User: The target is a pyruvate:ferredoxin oxidoreductase core domain-containing protein from Chloroflexota, possibly just one domain of it.

Target: MGIIASGSADPAVQEARDLLAKQGIKTDYLRIRSLPFDTEVEDFLKKHEQLVVLDINRDGQLNQLLTMTYPVYSEKTTSLAHLDGLPLNAKWVETHILSLVEVK

Starting nanobody: QVQLQESGGGLVQAGGSLRLSCAASGGIDSDAPMGWFRQAPGKEREFVAASGWSSRFTYYADSVRGRFTISRDNAKNTVYLEMNSLKPEDTAVYYCAAIDSYITNLRRAKFYDFWGQGTQVTVSS

A model of the two together, with the target as the first chain:
């Protein structure tokens, strides 16, 4: 599973990844620093079978930009929007990523 | 309780056009993501088109791109599918669906919380 987020989410994502690793769930992480997107972004989208884009707005603006720029990867890209009005934290990130990891 | 009601299905000759409508009622946001799926006999339900939280963000299956257009009227809580240059392969039951969550993937049926009962579209050769 690949996780994509912007800088403001970085501390919460980093801690959540540690929590997920303790449960045997391996993740890769790409932090978007600037626009326009560079080739590192497309390479990351291409190499993962499942992608989660963490946004702090309802519309999932980072996800919309990614799926508009790289529509071929849109089916495997899920928008996860944090809107509860509380500071983003690792437990929230962990919980919602776990809900996306399906057990066959 | 959210309800979705499709209309506008029917029988049409190949090369013809239809406009499907889906009216949403109940407690769903007027700008919630909505989409169209279809299922032909003996086949799995497949994605056709979707409109995200903003009508600027529309998504289409490759098989319908350029022929079908999704649009919405937020004041009426209604989404439309204009289907042009119809082919026999477009014959299916067309389902309207809506998402009531901020965890979204508009191309995948499992992310849609509410579904209509479907409307039959039949394209004769």
């Amino acid at each position: 599973m690949g996780i994509i987020a912007s800088g403001s989410a970085d501390p919460a994502v980093q801690e959540a990844r540690d929590l997920l690793a303790k449960q045997g769930i391996k993740t890769d992480y790409l932090r978007i620093r600037s626009l326009p997107f560079d080739t590192e972004v497309e390479d990351f989208l291409k190499k993962h079978e499942q992608l989660v884009v963490l946004d702090i707005n309802r519309d999932g603006q980072l996800n919309q930009l990614l799926t508009m720029t790289y529509p071929v990867y849109s089916e495997k890209t899920t928008s996860l929007a944090h809107l509860d009005g509380l500071p983003l934290n690792a437990k929230w990130v962990e919980t919602h990523i776990l809900s996306l990891v399906e057990v066959k | 309780q959210v309800q979705l009601q499709e209309s506008g299905g029917g029988l049409v000759q190949a090369g013809g056009s239809l406009r499907l409508s889906c009216a949403a009622s109940g407690g769903i946001d007027s700008d919630a993501p909505m989409g169209w799926f279809r299922q032909a006999p003996g086949k799995e339900r497949e994605f056709v088109a979707a409109s995200g939280w903003s009508s600027r963000f529309t998504y289409y299956a490759d098989s319908v791109r350029g022929r079908f257009t999704i649009s919405r009227d937020n004041a009426k809580n209604t989404v439309y599918l204009e289907m042009n240059s119809l082919k026999p392969e477009d014959t299916a039951v067309y389902y309207c669906a809506a998402i009531d969550s901020y965890i979204t993937n508009l191309r995948r049926a499992k992310f849609y919380d509410f579904w209509g009962q479907g409307t039959q579209v039949t394209v004769s050769s």

Where is the site?

Advisor: It spans helix, strand and loop, including the target's Arg58, Asp59, Ser74 to Ala81 and Leu100. Numbering is sequential along each chain, with no antibody scheme. All structures and binding effects here are a model's presumably reasonable guesses, not measurements.

User: My changes are all to the binder, and each round builds on the best so far, the working design. Would phenylalanine 57 to leucine with arginine 108 to tyrosine bind less well?

Advisor: Yes, less well, by prediction. Phe57 in CDR2 rests against the target's Gln64 and Met68, and Arg108 in CDR3 against its Glu75. The variant has no reliable pose, and neither change can be singled out.

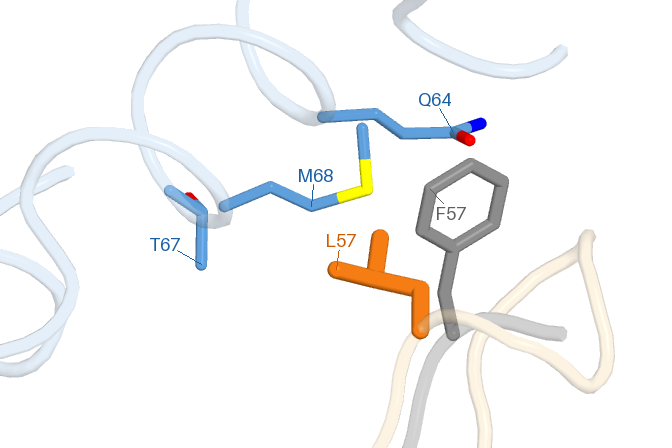
Phenylalanine 57 to leucine, old side chain gray and new orange, with target Gln64, Thr67 and Met68 in blue. Each close-up shows one of several predicted models, with close polar atoms joined by dashes; some don't hold up in repeat predictions, and the text doesn't count them.

User: Evaluate phenylalanine 57 to aspartate with isoleucine 103 to aspartate.

Advisor: Predicted affinity decreases, and the placement becomes uncertain. Ile103 in CDR3 touches the target's Leu80 and Leu100. Burying charge there is probably costly, but either aspartate could be responsible.

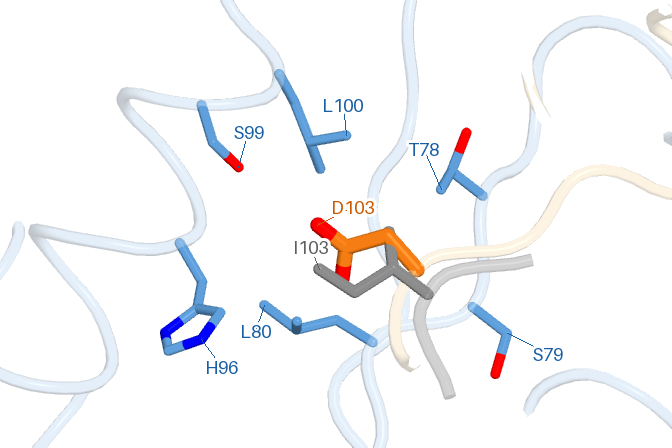
Isoleucine 103 to aspartate, laid onto the earlier pose, near target Leu80 and Leu100.

User: Would ordering isoleucine 103 to tyrosine give me a better binder?

Advisor: No, a worse one is expected, with no dependable pose. In the present loop, the larger ring may not fit against those target leucines.

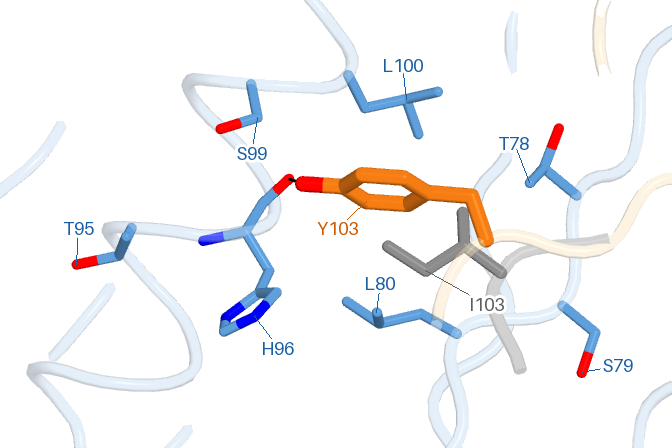
Isoleucine 103 to tyrosine, near target Leu80, His96 and Leu100.

User: Does threonine 104 to proline favour binding?

Advisor: It disfavours binding in the model, which finds no convincing pose. Thr104 in CDR3 hydrogen-bonds backbone to backbone with the target's Ser79. Proline lacks an amide hydrogen and plausibly disrupts that pairing.

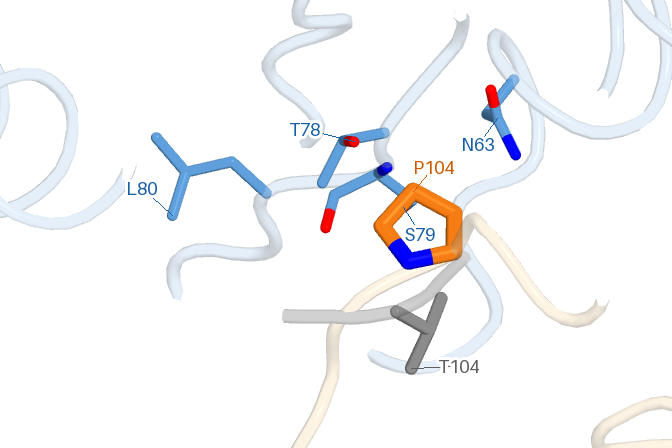
Threonine 104 to proline, laid onto the earlier pose, near target Ser79.

User: Would threonine 104 to arginine with phenylalanine 111 to leucine bind less well?

Advisor: Yes, that is the prediction. Thr104 pairs with the target's Ser79, while Phe111 in CDR3 covers its Thr78 and Leu100. With no trustworthy new pose, the cause is unresolved, and the starting design stays.

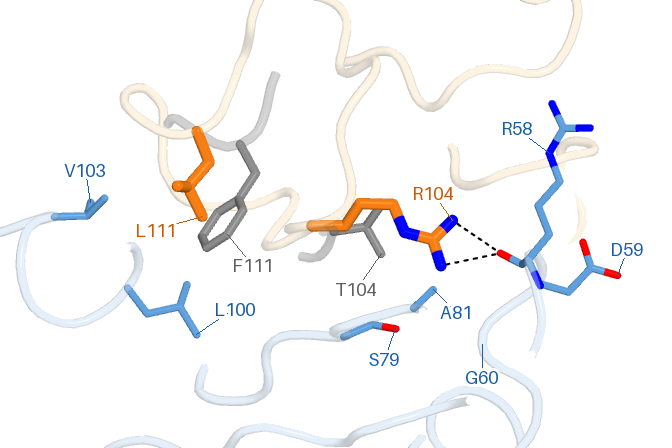
Threonine 104 to arginine and phenylalanine 111 to leucine, near target Ser79 and Leu100.

User: Evaluate tyrosine 102 to isoleucine.

Advisor: Predicted affinity increases, so it enters the working design. This CDR3 position keeps its backbone hydrogen bond to the target's Ala81 and its contact with Leu83, but trades Arg58 for Leu80 and Trp92. That greasy patch likely suits isoleucine.

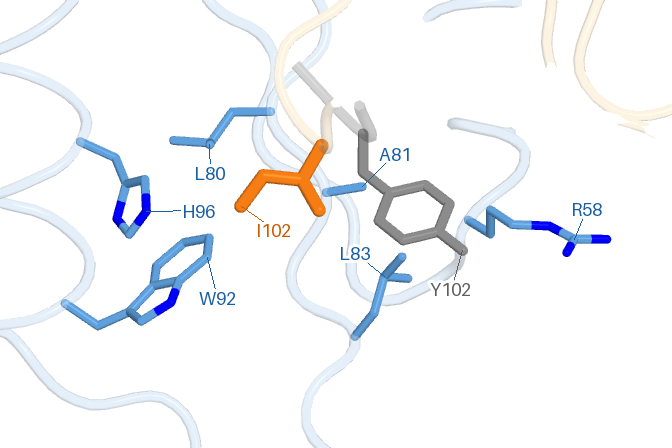
Tyrosine 102 to isoleucine, near target Arg58, Leu80, Ala81 and Trp92.

User: Would isoleucine 102 to phenylalanine give me a better binder?

Advisor: No, a roughly equivalent one is predicted. The ring keeps the same contacts and also reaches the target's His96, apparently without benefit. Ile102 stays.

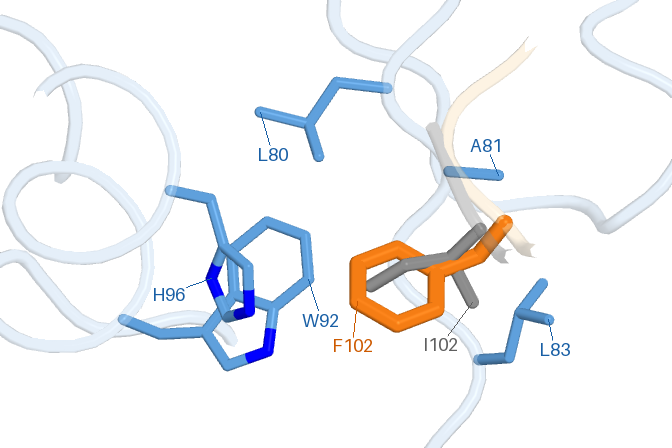
Isoleucine 102 to phenylalanine, near target Leu80, Trp92 and His96.

User: Comment on arginine 108 to aspartate.

Advisor: It strongly disfavours modelled binding, leaving the pose uncertain. Arginine lies against the target's Glu75, which would probably repel aspartate.

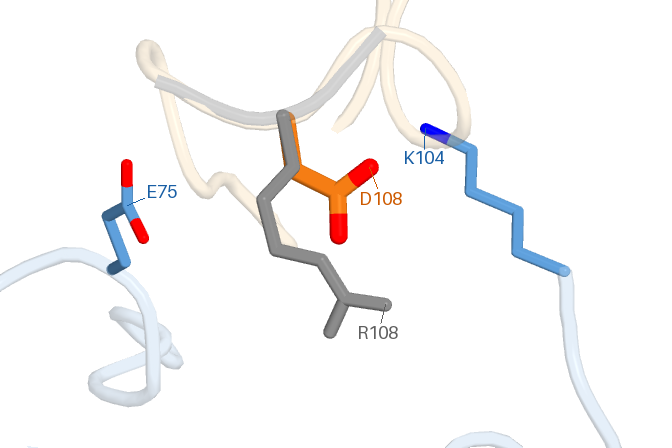
Arginine 108 to aspartate, near target Glu75 and Lys104.

User: Would isoleucine 102 to threonine with phenylalanine 111 to leucine bind less well?

Advisor: Yes, weaker binding is expected. Thr102 holds the target's Ala81 but loses Leu80, Leu83 and Trp92. Leu111 only grazes its Thr78 and Val103, where phenylalanine sat against Thr78. The binder's Ile103 gains contact with target His96, but lost hydrophobic packing at either changed position may outweigh that.

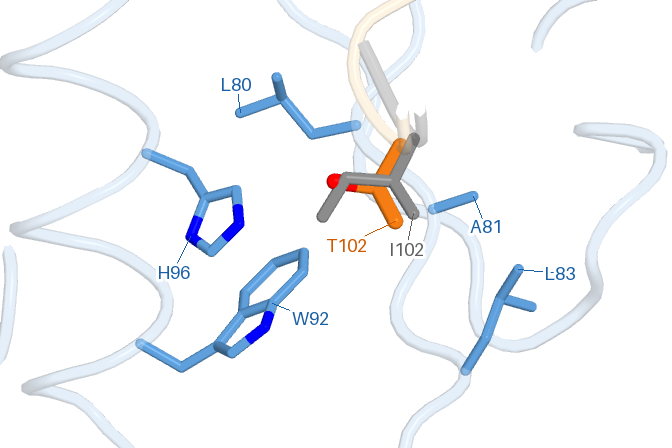
Isoleucine 102 to threonine, near target Leu80, Ala81, Leu83 and Trp92.

User: Evaluate phenylalanine 111 to threonine.

Advisor: Computed affinity drops sharply, with no settled pose. Threonine is probably too small and polar to replace the ring against the target's Thr78.

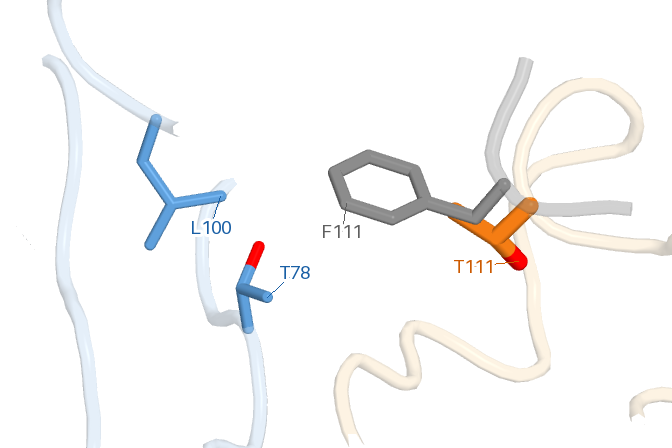
Phenylalanine 111 to threonine, near target Thr78 and Leu100.

User: Should I order tryptophan 53 to arginine with asparagine 105 to serine?

Advisor: No, it is predicted to be far worse and cannot be placed reliably. Trp53 in CDR2 lies along the target's Arg58 and Asp59, bonding to the Arg58 backbone. Asn105 in CDR3 hydrogen-bonds to its Thr78 and the backbone of Glu75 and Thr77. Losing either anchor could explain it.

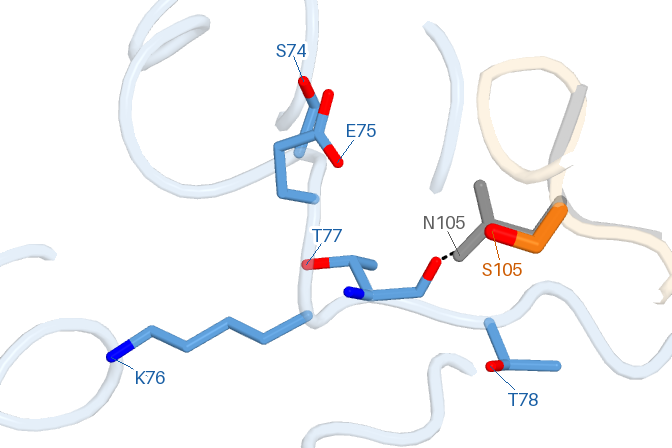
Asparagine 105 to serine, near target Glu75, Thr77 and Thr78.

User: Does isoleucine 103 to tyrosine favour binding in the current working design?

Advisor: It strongly favours predicted binding and is kept. Isoleucine here touches only the target's Leu80, whereas tyrosine adds Thr78, His96 and Leu100 and hydrogen-bonds to the His96 backbone. The binder's Lys110 also engages target Lys104, though Ile102 loses target Leu83 and Trp92. This same change hurt beside Tyr102, so the smaller neighbour perhaps makes room.

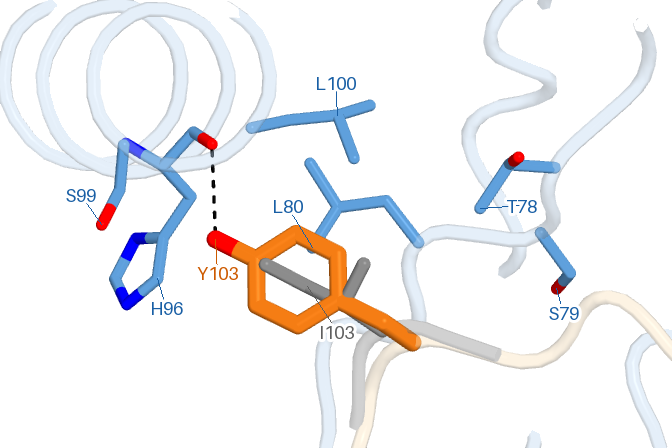
Isoleucine 103 to tyrosine, near target Thr78, Leu80, His96 and Leu100.

User: Would phenylalanine 111 to tyrosine bind less well?

Advisor: Yes, according to the model. Tyrosine adds a hydrogen bond to the target's Thr78 but loses its Lys104, and the binder's Asn105 no longer nestles against Thr78. The new bond seemingly does not repay the disturbance.

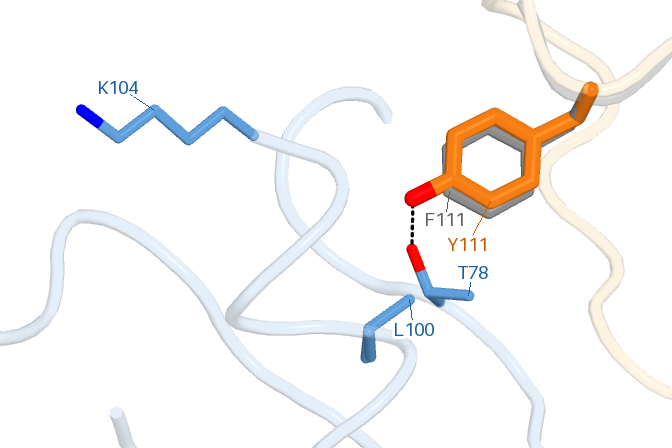
Phenylalanine 111 to tyrosine, near target Thr78, Leu100 and Lys104.

User: Evaluate threonine 104 to glycine.

Advisor: Predicted affinity falls steeply, and no clear pose emerges. Glycine could still bond to the target's Ser79, so threonine's branched side chain may help keep the backbone extended for pairing.

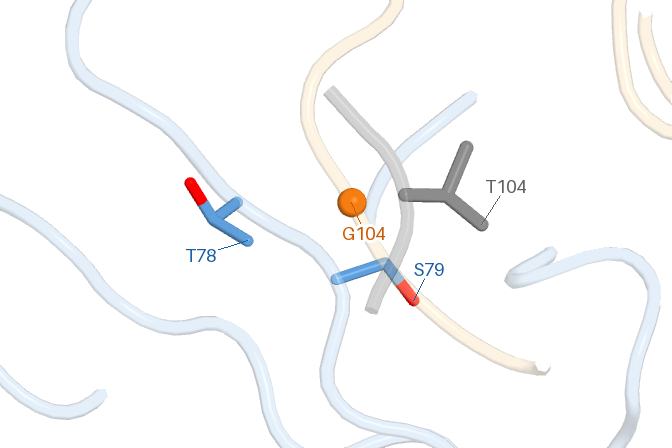
Threonine 104 to glycine, laid onto the earlier pose, near target Thr78 and Ser79.

User: Would phenylalanine 57 to isoleucine with phenylalanine 111 to tyrosine give me a better binder?

Advisor: No, a much worse one is expected. Ile57 keeps the target's Gln64 but loses Met68, while Tyr111 retains the old contacts and bonds to Thr78. Tyr111 alone cost less, suggesting Ile57 adds harm, though the contacts hardly explain so large a drop.

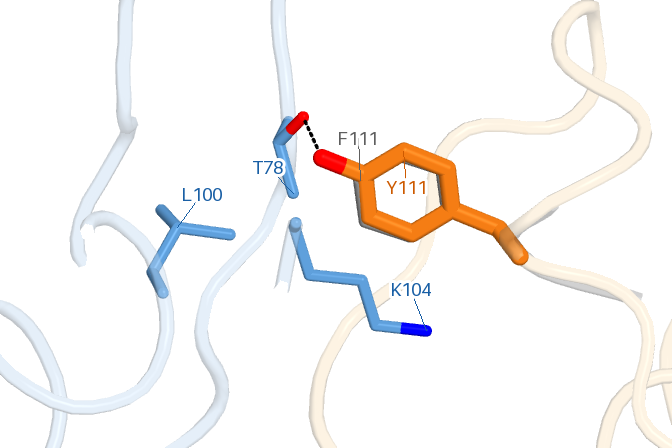
Phenylalanine 111 to tyrosine, near target Thr78, Leu100 and Lys104.

User: Comment on phenylalanine 57 to glycine with tyrosine 59 to threonine.

Advisor: The pair favours predicted binding and is carried forward. Phe57 touched the target's Gln64 and Met68, and Tyr59 in CDR2 bonded to its Thr67. Neither replacement makes lasting contact. Instead, the binder's Ser54 hydrogen-bonds to target Asp59, Arg56 forms a salt bridge with it, and Trp53 switches its hydrogen bond from target Arg58 to Gln64. The binder's Arg107 loses its bond to target Ser74. Shedding bulk may let CDR2 resettle, but neither change gets sole credit.

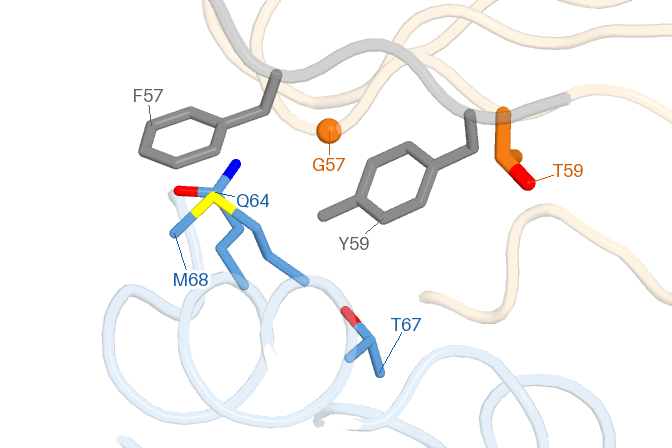
Tyrosine 59 to threonine and phenylalanine 57 to glycine, near target Gln64, Thr67 and Met68.

User: Would arginine 108 to serine bind less well?

Advisor: Yes, less well in the prediction, so arginine stays. It lies against the target's Glu75 and bonds to the backbone of its Lys104, whereas serine merely brushes Glu75. Several bonds elsewhere revert to their earlier arrangement. Length and positive charge probably both matter.

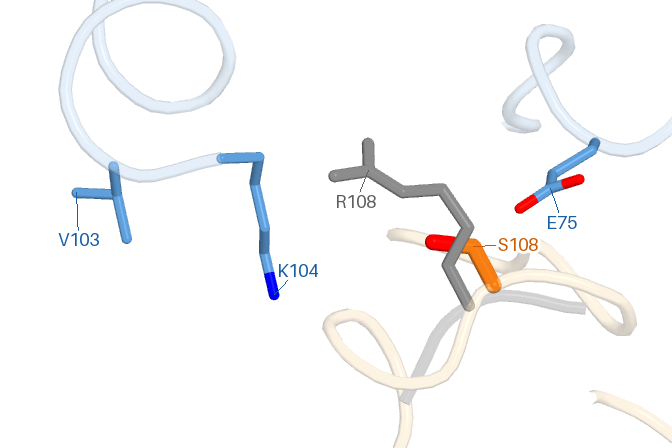
Arginine 108 to serine, near target Glu75, Val103 and Lys104.

User: Which design is best overall?

Advisor: The one with Gly57, Thr59, Ile102 and Tyr103. It is predicted to bind far better than the start, with a confidently modelled interface.

Final nanobody: QVQLQESGGGLVQAGGSLRLSCAASGGIDSDAPMGWFRQAPGKEREFVAASGWSSRGTTYADSVRGRFTISRDNAKNTVYLEMNSLKPEDTAVYYCAAIDSIYTNLRRAKFYDFWGQGTQVTVSS

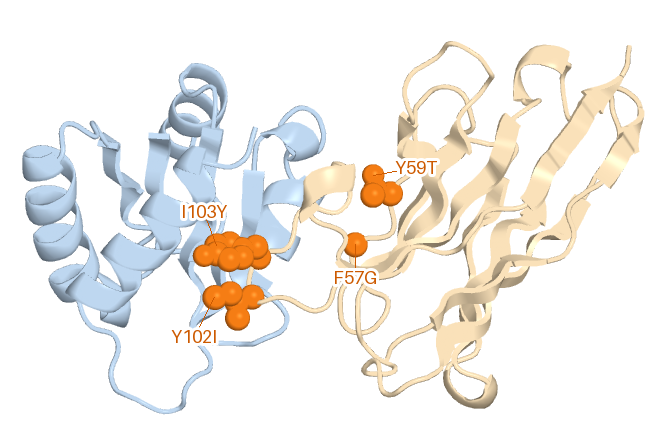
The final complex, target pale blue and binder pale orange, with side chains that differ from the start as orange spheres.

User: What does this target want from a binder?

Advisor: The predictions favour a CDR3 that pairs with the target's Ser79 and Ala81 through the backbones of Thr104 and a hydrophobic residue at 102. With Ile102 beside it, Tyr103 suits the target's Leu80, His96 and Leu100. Phe111 covers target Thr78, Asn105 supplies hydrogen bonds nearby, and long, positive Arg108 meets target Glu75.

Around the target's Arg58 and Asp59, the modelled binder uses acidic Asp29 and Asp31, aromatic Trp53, polar Ser54 and basic Arg56, helped by small residues at 57 and 59 together.

The predictions argue against proline or glycine at binder position 104, aspartate or serine at 108, threonine or tyrosine at 111, and tyrosines at both 102 and 103.